# Reading a nanobody interface, one candidate at a time

## The starting design and how it sits

The target is a cAMP-binding protein from an unclassified Cyanobium; the sequence used may be one domain of it. The binder is a nanobody, numbered straight along its chain rather than by an antibody scheme.

Target sequence: MRMLSHNGSIQEFEPGAAIFRAGEQGDCMYGVLEGNVRLAWADGSEAEQLGAGRCFGQGALVQPDHRRYGTATATEPTKLIVMRREGMLFAIEQLPMFALQLLESTERRLQHLRELVA

Starting binder sequence: QVQLQESGGGLVQAGGSLRLSCAASGRSISNYLMGWFRQAPGKEREFVATISKSGSSTYYTDSVKGRFTISRDNAKNTVYLQMNSLKPDDTAVYYCAAPTVRGGFFEYREAYGYWGQGTQVTVSS

In silico complex, binder last:
């Protein structure tokens, strides 16, 4: 991974690289531009696989403790756009479809959690 | 089809100011968020600032916060970038951009389908 991947709000990850780990503090969320991200719960069980166009990590921006509740790992060469809280709020206000994407992501995660506990 | 034309660039000493204009033609930009990007030699085009369609909300990349102000005049179909306290690191070609893609990725250059030709800003030390 090269430091030039941080030009602007874009970060790039090699396969196997951790984007963040469960328990860490977070100050940003991510959108997948290219590649794939595996989300896992703290116990290591898979929560979701996320391809291009999908978002993750917003929990750290909305929960009071700003904590990552899972681990995000790139499973192939992956390009992410990084969005801090101010950018997220601007996007929600000005791009209502972004807010719907966040709601959809949350619903999918709840569905996966239900399947794990059934 | 929208055509964008930037103007107002030039050579300025560090600490100086410039005001860039982006005149739009071919269609009204009043219903679209608009952005400014810049490209320094040997680097990729990077996000600078964006403004809501009404002009009521703005967002800036960290390196320009407090120094640059984006604004718009929808009656004139024009977007502006007031650049104060300029630094040599601000040297770049500045581009005005209009979106073709929905979503929350407004800092990503591929969210924009319409670009001007650019205006050169050079800040000497």
């Amino acid at each position: 991974m090269r430091m030039l991947s941080h030009n602007g709000s874009i970060q790039e990850f090699e396969p196997g690289a951790a984007i963040f780990r469960a328990g860490e503090q977070g100050d940003c969320m991510y959108g997948v531009l290219e590649g794939n991200v595996r989300l896992a719960w703290a116990d290591g069980s898979e929560a979701e696989q996320l391809g291009a166009g999908r978002c993750f990590g917003q929990g750290a921006l909305v929960q009071p403790d700003h904590r990552r509740y899972g681990t995000a790992t790139a499973t192939e060469p992956t390009k992410l756009i990084v969005m801090r809280r101010e950018g997220m709020l601007f996007a929600i206000e000005q791009l209502p479809m972004f807010a719907l994407q966040l709601l959809e992501s949350t619903e999918r995660r709840l569905q996966h959690l239900r399947e794990l506990v059934a | 089809q929208v055509q964008l034309q930037e103007s107002g660039g030039g050579l300025v000493q560090a600490g100086g100011s410039l005001r860039l204009s982006c005149a739009a033609s071919g269609r009204s930009i009043s219903n679209y968020l608009m952005g400014w990007f810049r490209q320094a030699p040997g680097k990729e085009r990077e996000f600078v600032a964006t403004i809501s369609k009404s002009g009521s909300s703005t967002y800036y990349t960290d390196s320009v916060k407090g120094r640059f102000t984006i604004s718009r005049d929808n009656a004139k179909n024009t977007v502006y970038l007031q650049m104060n306290s300029l630094k040599p690191d601000d040297t770049a070609v500045y581009y005005c951009a209009a979106p073709t893609v929905r979503g929350g990725f407004f800092e990503y250059r591929e969210a924009y389908g319409y670009w001007g030709q650019g205006t050169q800003v050079t800040v000497s030390s």

Every structure and every binding effect described here is computed; nothing has been measured.

The starting binder lies over a largely greasy surface. From CDR3, binder Phe105 reaches target Gly31, Leu33, Cys55 and Ile81, while Phe106 meets Gly87, Phe90 and Ala91 on a helix. Tyr108 touches Ile10 and Leu33, and Glu107 hydrogen-bonds to Ser9. CDR2 residues Thr50, Ser57 and Tyr59 gather around Phe90. At the edge, framework Asp62 and Lys65 form salt bridges with Arg84 and Glu86.

Each candidate below changes the running best, meaning the best design so far. Try guessing before reading the result.

## Candidate 1: P99L

What is the expected affinity change for the P99L variant?

Result: An increase, predicted to be large. P99L joins the running best.

Position 99 is in CDR3. Pro99 has no steady target contact, whereas Leu99 rests against target Leu95. Nearby, Phe105 gains Met29 and Phe98 but gives up Leu33 and Cys55, and Phe106 gains Met83. A likely reason is that leucine adds a greasy contact where proline makes none.

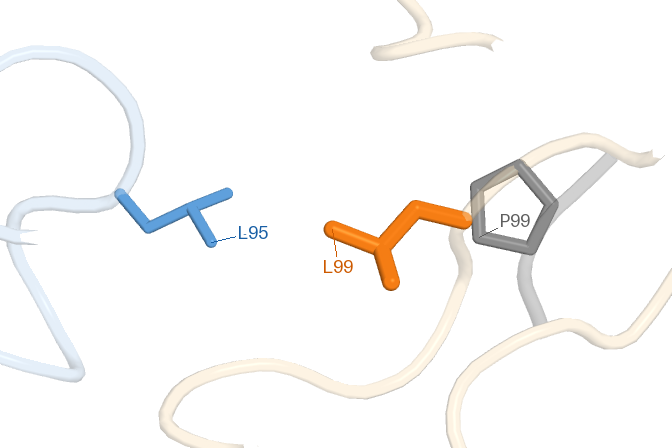
Close-up of P99L with target Leu95; the old side chain is gray, the new one orange and the target's residue blue. Dashes in these pictures mark polar contacts in a single prediction; a bond that most other predictions lack is treated as absent in the text.

## Candidate 2: S52P, F105G, F106I, Y108L

Is the combination S52P, F105G, F106I, Y108L affinity-enhancing, affinity-reducing or neutral toward the target?

Result: Affinity-reducing, by a large predicted margin. The running best stays.

In CDR2, Ser52 touches Gln94. In CDR3, Phe105 spans Met29, Gly31, Ile81, Met83 and Phe98; Phe106 covers Met83, Gly87, Phe90, Ala91 and Leu95; Tyr108 meets Ile10, Leu33 and Ile81. The model finds no dependable placement for the variant, so its new contacts can't be read. Removing two aromatic rings and shrinking a third side chain probably costs much greasy surface, but the four mutations aren't separated.

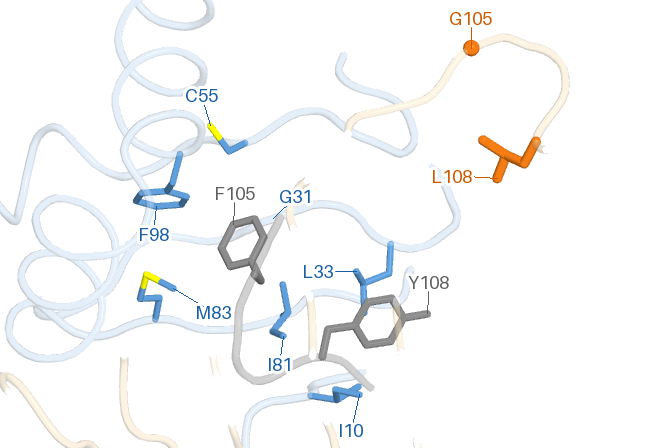
Close-up of F105G and Y108L, laid onto the earlier design's pose, with target Ile10, Gly31, Leu33, Cys55, Ile81, Met83 and Phe98.

## Candidate 3: G103T, F106V, E107M, E110G

My supervisor asked me to check this: is the version with G103T, F106V, E107M and E110G a better binder than the running best?

Result: Yes, it's predicted to be the better binder, by a plain margin. All four mutations are carried forward.

All four sit in CDR3. Val106 keeps only Phe90 from Phe106's wider set. Met107 gives up Glu107's hydrogen bond to Ser9 and instead meets Gly8, Ile81 and Met83. Thr103 stays at the fringe near Phe98 and Gln101, and position 110 has no steady contact before or after. Uncharged methionine plausibly suits Ile81 and Met83 better than charged glutamate, though the gain belongs to the set.

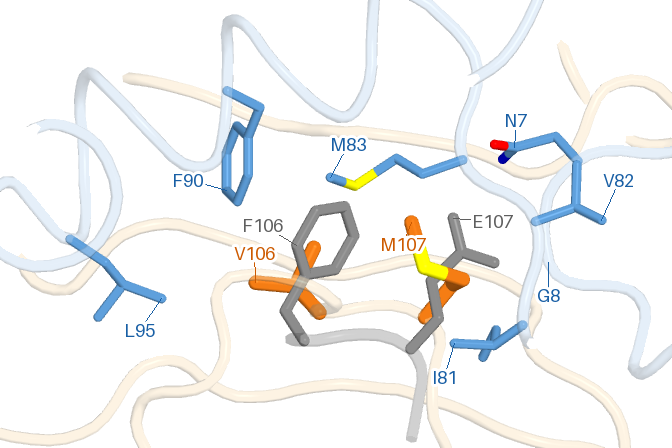
Close-up of F106V and E107M with target Asn7, Gly8, Ile81, Val82, Met83, Phe90 and Leu95.

## Candidate 4: T58W, R102I, F105S, M107V

Say whether T58W, R102I, F105S and M107V together raise binding.

Result: They don't; they are predicted to lower it greatly. The running best stays.

Thr58, in CDR2, only grazes Phe90. In CDR3, Arg102 lies against Leu95, Phe105 fills a space lined by Tyr30, Gly31, Cys55, Ile81 and Met83, and Met107 touches Gly8, Ile81 and Met83. The variant has no trustworthy modelled position. Small, polar Ser105 is a poor match for that greasy pocket, which may contribute, but the shares of the four are unknown.

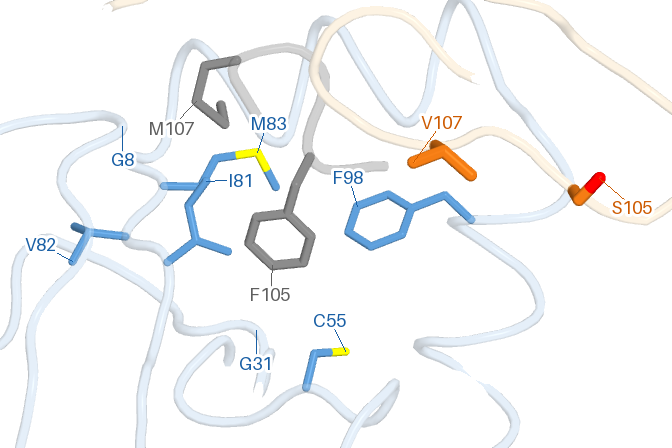
Close-up of F105S and M107V, laid onto the earlier design's pose, with target Gly8, Gly31, Cys55, Ile81, Val82, Met83 and Phe98.

## Candidate 5: T103F, V106F, M107G

What is the expected affinity change for T103F, V106F and M107G combined?

Result: A decrease, predicted to be plain. The running best stays.

These CDR3 mutations add contacts as well as removing them. Phe103 reaches Gly31, Leu33, Gly53 and Ile81, where Thr103 had only fringe contact. Phe106 meets Asn7, Gly87, Phe90 and Ala91, against Phe90 alone for Val106. Gly107, however, leaves only faint contact with Asn7, Gly8 and Ile81. Losing methionine's greasy side chain may outweigh the gains, but the trio can't be split.

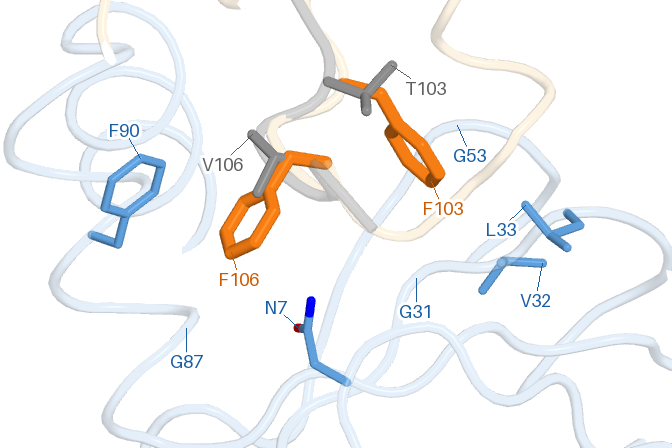
Close-up of V106F and T103F with target Asn7, Gly31, Val32, Leu33, Gly53, Gly87 and Phe90.

## Candidate 6: Y59F, L99Y, M107F

Classify the variant with Y59F, L99Y and M107F: affinity-enhancing, affinity-reducing or neutral?

Result: Affinity-reducing, with a large predicted loss. The running best stays.

In CDR2, Phe59 keeps Tyr59's contacts with Asn7, Glu86, Gly87 and Phe90 but loses the hydrogen bond to Asn7, as expected without a hydroxyl. In CDR3, Tyr99 still touches Leu95, and Phe107 keeps Ile81 and Met83 but not Gly8. The salt bridge from binder Asp62 to Arg84 also disappears. Lost polar contacts may matter here, but no single mutation can be blamed.

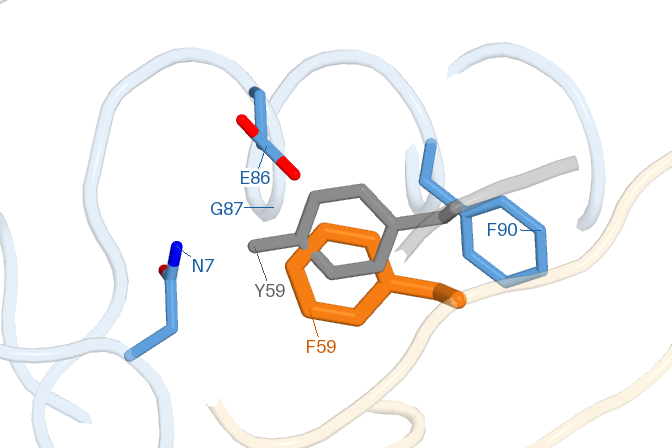
Close-up of Y59F with target Asn7, Glu86, Gly87 and Phe90.

## Candidate 7: T58A

My supervisor would like this checked too: is the T58A version a better binder than the running best?

Result: No, they're predicted to be on par. The running best stays as it was.

Thr58 sits in CDR2 at the margin of the interface, with slight contact to Phe90. Ala58 has the same slight contact. The threonine side chain probably does little here, so trimming it changes little.

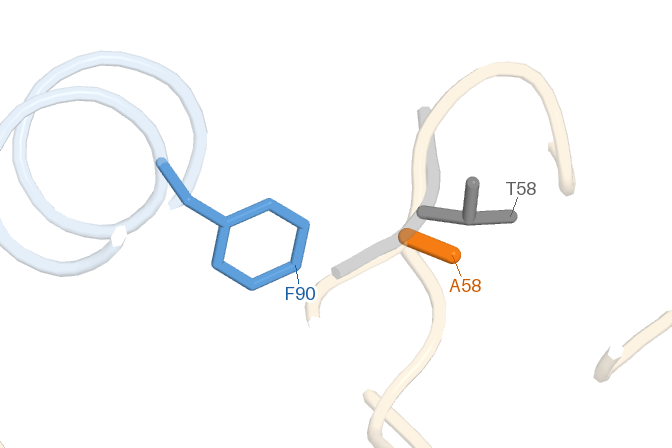
Close-up of T58A with target Phe90.

## Candidate 8: S57A

Say whether S57A raises binding.

Result: It doesn't; predicted binding is flat. Ser57 stays in the running best.

In CDR2, Ser57 touches Phe90 and hydrogen-bonds to Glu93. Ala57 keeps Phe90 and loses the hydrogen bond, since its side chain has no polar group. That hydrogen bond therefore seems to add little to the predicted affinity.

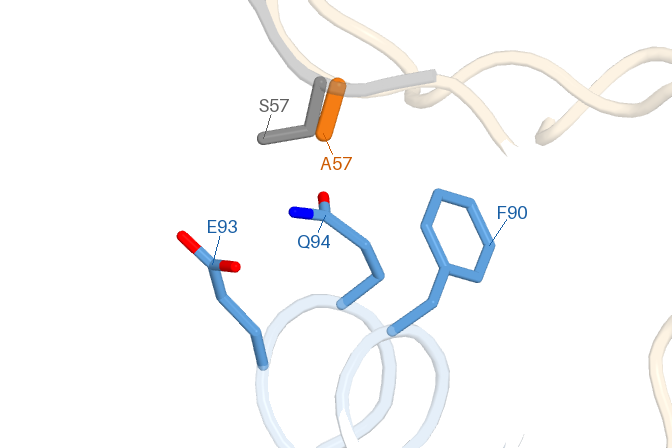
Close-up of S57A with target Phe90, Glu93 and Gln94.

## Candidate 9: S52P, Y59S, T103N, G104N

What affinity change is expected for S52P, Y59S, T103N and G104N together?

Result: A decrease, predicted to be large. The running best stays.

Ser52 touches Gln94, and Tyr59 combines a hydrogen bond to Asn7 with contacts to Glu86, Gly87 and Phe90. In CDR3, Thr103 and Gly104 make only light contact, Gly104 near Met83, Ala91, Leu95 and Phe98. The variant's modelled placement is unreliable. Serine lacks tyrosine's aromatic ring, a likely loss beside Phe90, but the other three mutations could also be responsible.

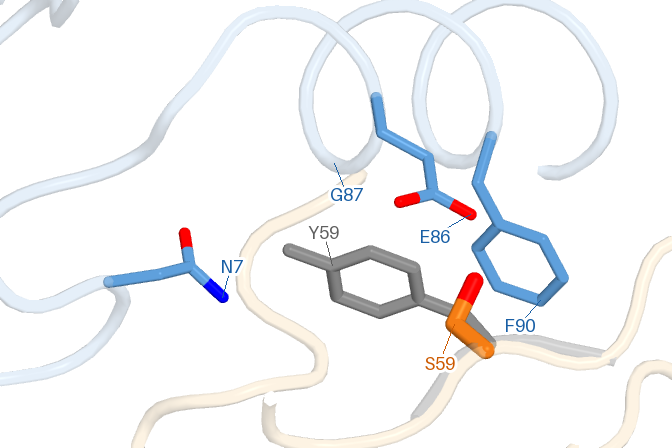
Close-up of Y59S, laid onto the earlier design's pose, with target Asn7, Glu86, Gly87 and Phe90.

## Candidate 10: S57I

Is S57I affinity-enhancing, affinity-reducing or neutral toward the target?

Result: Affinity-reducing, by a plain predicted margin. Ser57 remains in the running best.

Ile57 keeps Phe90 and loses the hydrogen bond to Glu93. Ala57 lost the same bond without a predicted penalty, so that loss alone doesn't account for the drop. Thr103 even gains contacts with Met97 and Gln101, including a hydrogen bond to Gln101. The contacts leave this result unexplained.

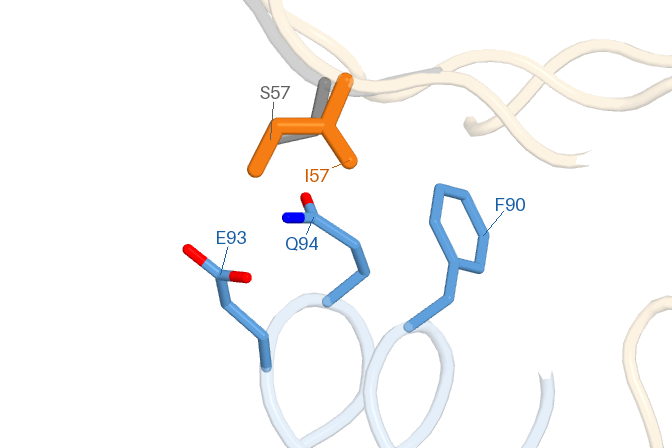
Close-up of S57I with target Phe90, Glu93 and Gln94.

## Candidate 11: S57V, T58A, V101K

Another check for my supervisor: is the version with S57V, T58A and V101K a better binder than the running best?

Result: Yes, it's predicted to be the better binder, by a plain margin. All three mutations are carried forward.

Val57 holds Phe90 without the hydrogen bond to Glu93, and Ala58 grazes Phe90 just as Thr58 did. Position 101, in CDR3, has no steady target contact with either valine or lysine. T58A alone was predicted neutral, so the gain probably involves S57V, V101K or the combination. The contacts don't say which.

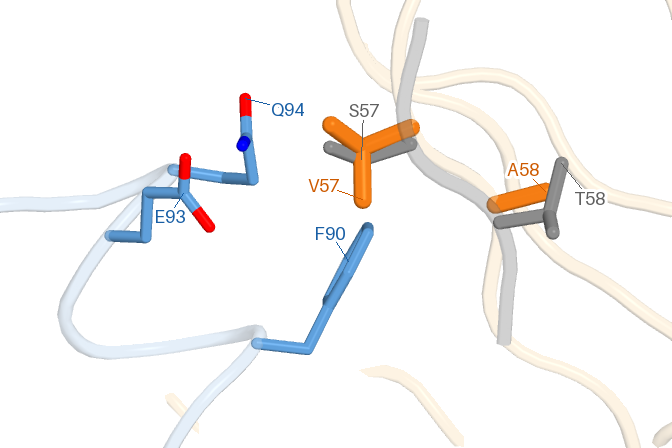
Close-up of S57V and T58A with target Phe90, Glu93 and Gln94.

## Candidate 12: L33F, Y59F, G104L, Y108M

Say whether L33F, Y59F, G104L and Y108M raise binding as a set.

Result: They don't; they are predicted to lower it greatly. The running best stays.

Leu33, in CDR1, touches target Leu95. Tyr59 has its hydrogen bond to Asn7 and its contacts around Phe90, Gly104 lies lightly near Phe98, and Tyr108 meets Ile10, Leu33 and Ile81. The new complex can't be placed with confidence. Two mutations remove tyrosine hydroxyls and one enlarges a glycine, any of which might hurt; the result doesn't separate them.

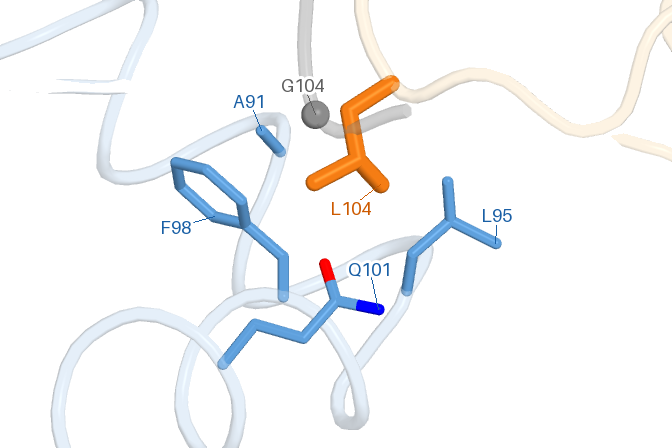
Close-up of G104L with target Ala91, Leu95, Phe98 and Gln101.

## Candidate 13: Y59F, L99P, F105R

What is the expected affinity change for Y59F, L99P and F105R?

Result: A decrease, predicted to be large. The running best stays.

Leu99 touches Leu95, Tyr59 bonds to Asn7, and Phe105 sits among Met29, Tyr30, Gly31, Cys55, Ile81 and Met83. The model offers no firm position for the variant. A charged arginine is ill suited to Phe105's mostly greasy surroundings, a plausible contributor alongside the other two mutations.

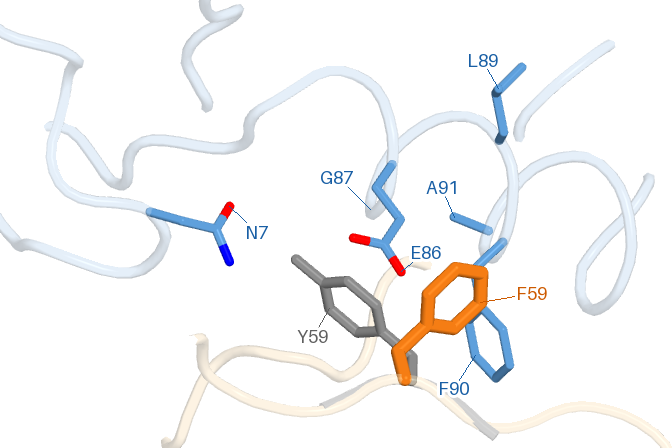
Close-up of Y59F, laid onto the earlier design's pose, with target Asn7, Glu86, Gly87, Leu89, Phe90 and Ala91.

## Candidate 14: G104M, F105V, M107I

How would you classify G104M, F105V and M107I: affinity-enhancing, affinity-reducing or neutral?

Result: Affinity-reducing, with a large predicted loss. The running best stays.

Val105 keeps Ile81 and Met83 and gains Phe98, but loses Met29, Tyr30, Gly31 and Cys55. Ile107 trades Gly8 for Ile81, and Met104 remains lightly placed. A new salt bridge from binder Glu44 to Lys79 doesn't rescue the variant. Valine is smaller than phenylalanine and has no ring, so it probably fills the site less well.

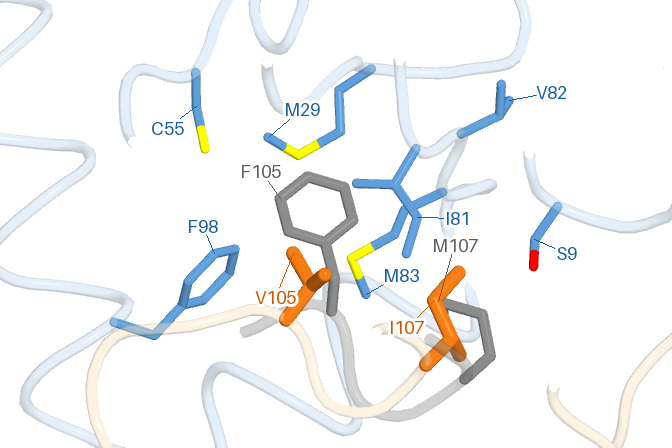
Close-up of F105V and M107I with target Ser9, Met29, Cys55, Ile81, Val82, Met83 and Phe98.

## Candidate 15: F105L, M107L, Y108F

One more for my supervisor: do F105L, M107L and Y108F make a better binder than the running best?

Result: No, it's predicted to be a much poorer binder. The running best stays.

Leu105 keeps only Gly31 and Ile81. Leu107 meets Ser9 and Ile81 instead of Gly8 and Met83. Phe108 keeps Leu33 and Ile81 but loses Ile10. Leucine is greasy but not aromatic, which suggests that greasiness alone may not replace Phe105, although three positions changed.

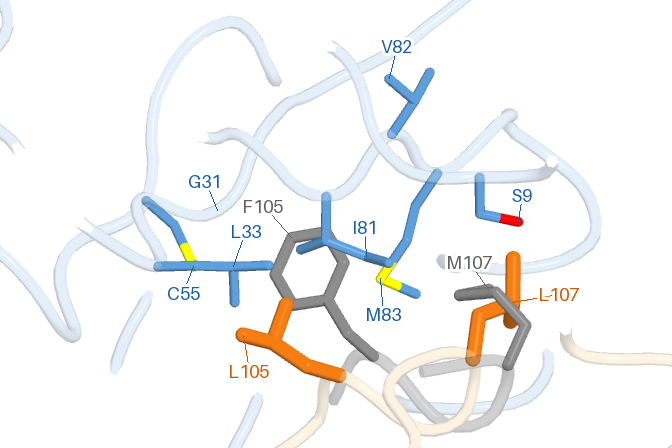
Close-up of F105L and M107L with target Ser9, Gly31, Leu33, Cys55, Ile81, Val82 and Met83.

## Candidate 16: F105W, M107I, Y108W

Say whether F105W, M107I and Y108W raise binding.

Result: They don't; they are predicted to lower it plainly. The running best stays.

Trp105 keeps most of Phe105's contacts, adding Phe98 and losing Cys55. Ile107 touches Ser9, Ile81 and Met83, while Trp108 loses Ile10. Glu44 gains a salt bridge with Lys79 but also sits near like-charged Glu12. Tryptophan's extra bulk may fit less well, but the contacts don't settle it.

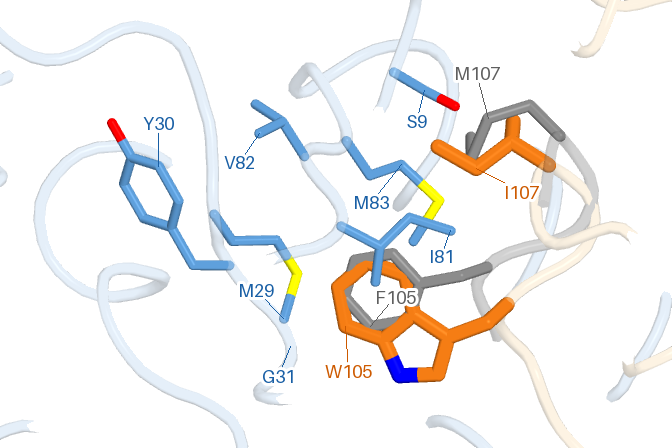
Close-up of F105W and M107I with target Ser9, Met29, Tyr30, Gly31, Ile81, Val82 and Met83.

## Candidate 17: S52D, V57P, R109L

What is the expected affinity change for S52D, V57P and R109L?

Result: A decrease, predicted to be plain. The running best stays.

Asp52 still touches Gln94, and Pro57 keeps Phe90 while adding Gln94. In CDR3, Arg109's slight contact with Ile10 vanishes with Leu109. The main contacts survive, so they don't explain the drop or identify its source.

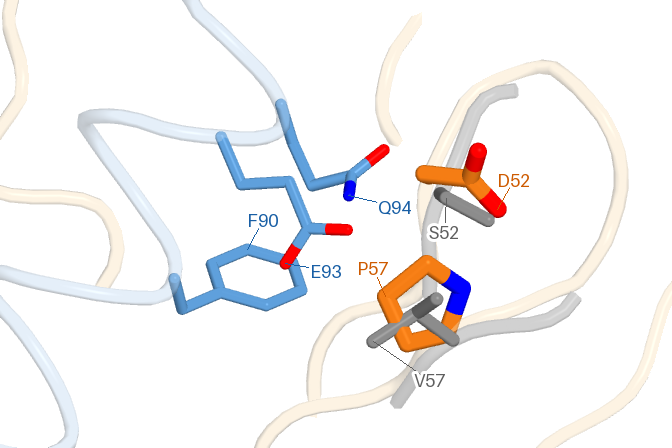
Close-up of V57P and S52D with target Phe90, Glu93 and Gln94.

## The overall best design

The best design is the one from candidate 11, carrying P99L, G103T, F106V, E107M, E110G, S57V, T58A and V101K. It is predicted to bind far better than the starting design.

Final binder sequence: QVQLQESGGGLVQAGGSLRLSCAASGRSISNYLMGWFRQAPGKEREFVATISKSGSVAYYTDSVKGRFTISRDNAKNTVYLQMNSLKPDDTAVYYCAALTKRTGFVMYRGAYGYWGQGTQVTVSS

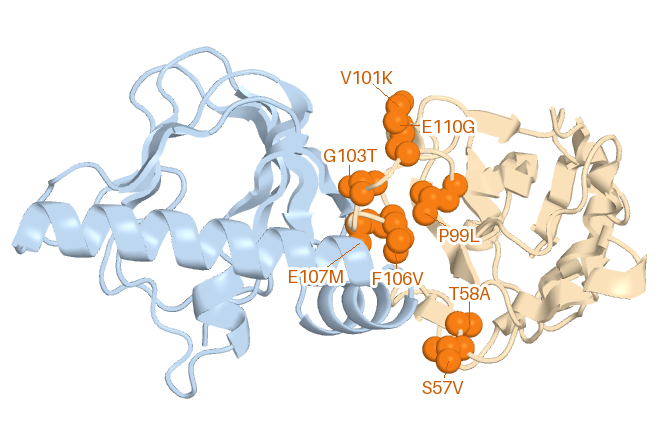
The whole final complex, with the target pale blue, the binder pale orange and the side chains that differ from the start as orange spheres.

## What this target wants from a binder

The predictions favor a greasy CDR3 centred on Phe105, which reaches target Met29, Tyr30, Gly31, Cys55, Ile81 and Met83. Every replacement tried there, whether small, polar, charged, greasy or larger, came in a losing set, so keeping phenylalanine is the cautious choice. Leu99 against target Leu95 has the clearest support, because P99L was tested alone.

Met107 suits the strand residues Gly8 and Met83, and Val106 is enough against Phe90; both arrived in a winning set, so their separate shares are unknown. Tyr108, beside Ile10, Leu33 and Ile81, and Tyr59, bonded to Asn7 and resting on Phe90, are best kept. Changes to either appeared only in losing sets, never alone.

Around Phe90, position 57 tolerates alanine, and valine belongs to a winning set, but isoleucine alone is predicted to hurt. Position 58 can be small. The predictions give reason for caution with proline or aspartate at 52 and with side chains added at Gly104, though those too were tested only in combination.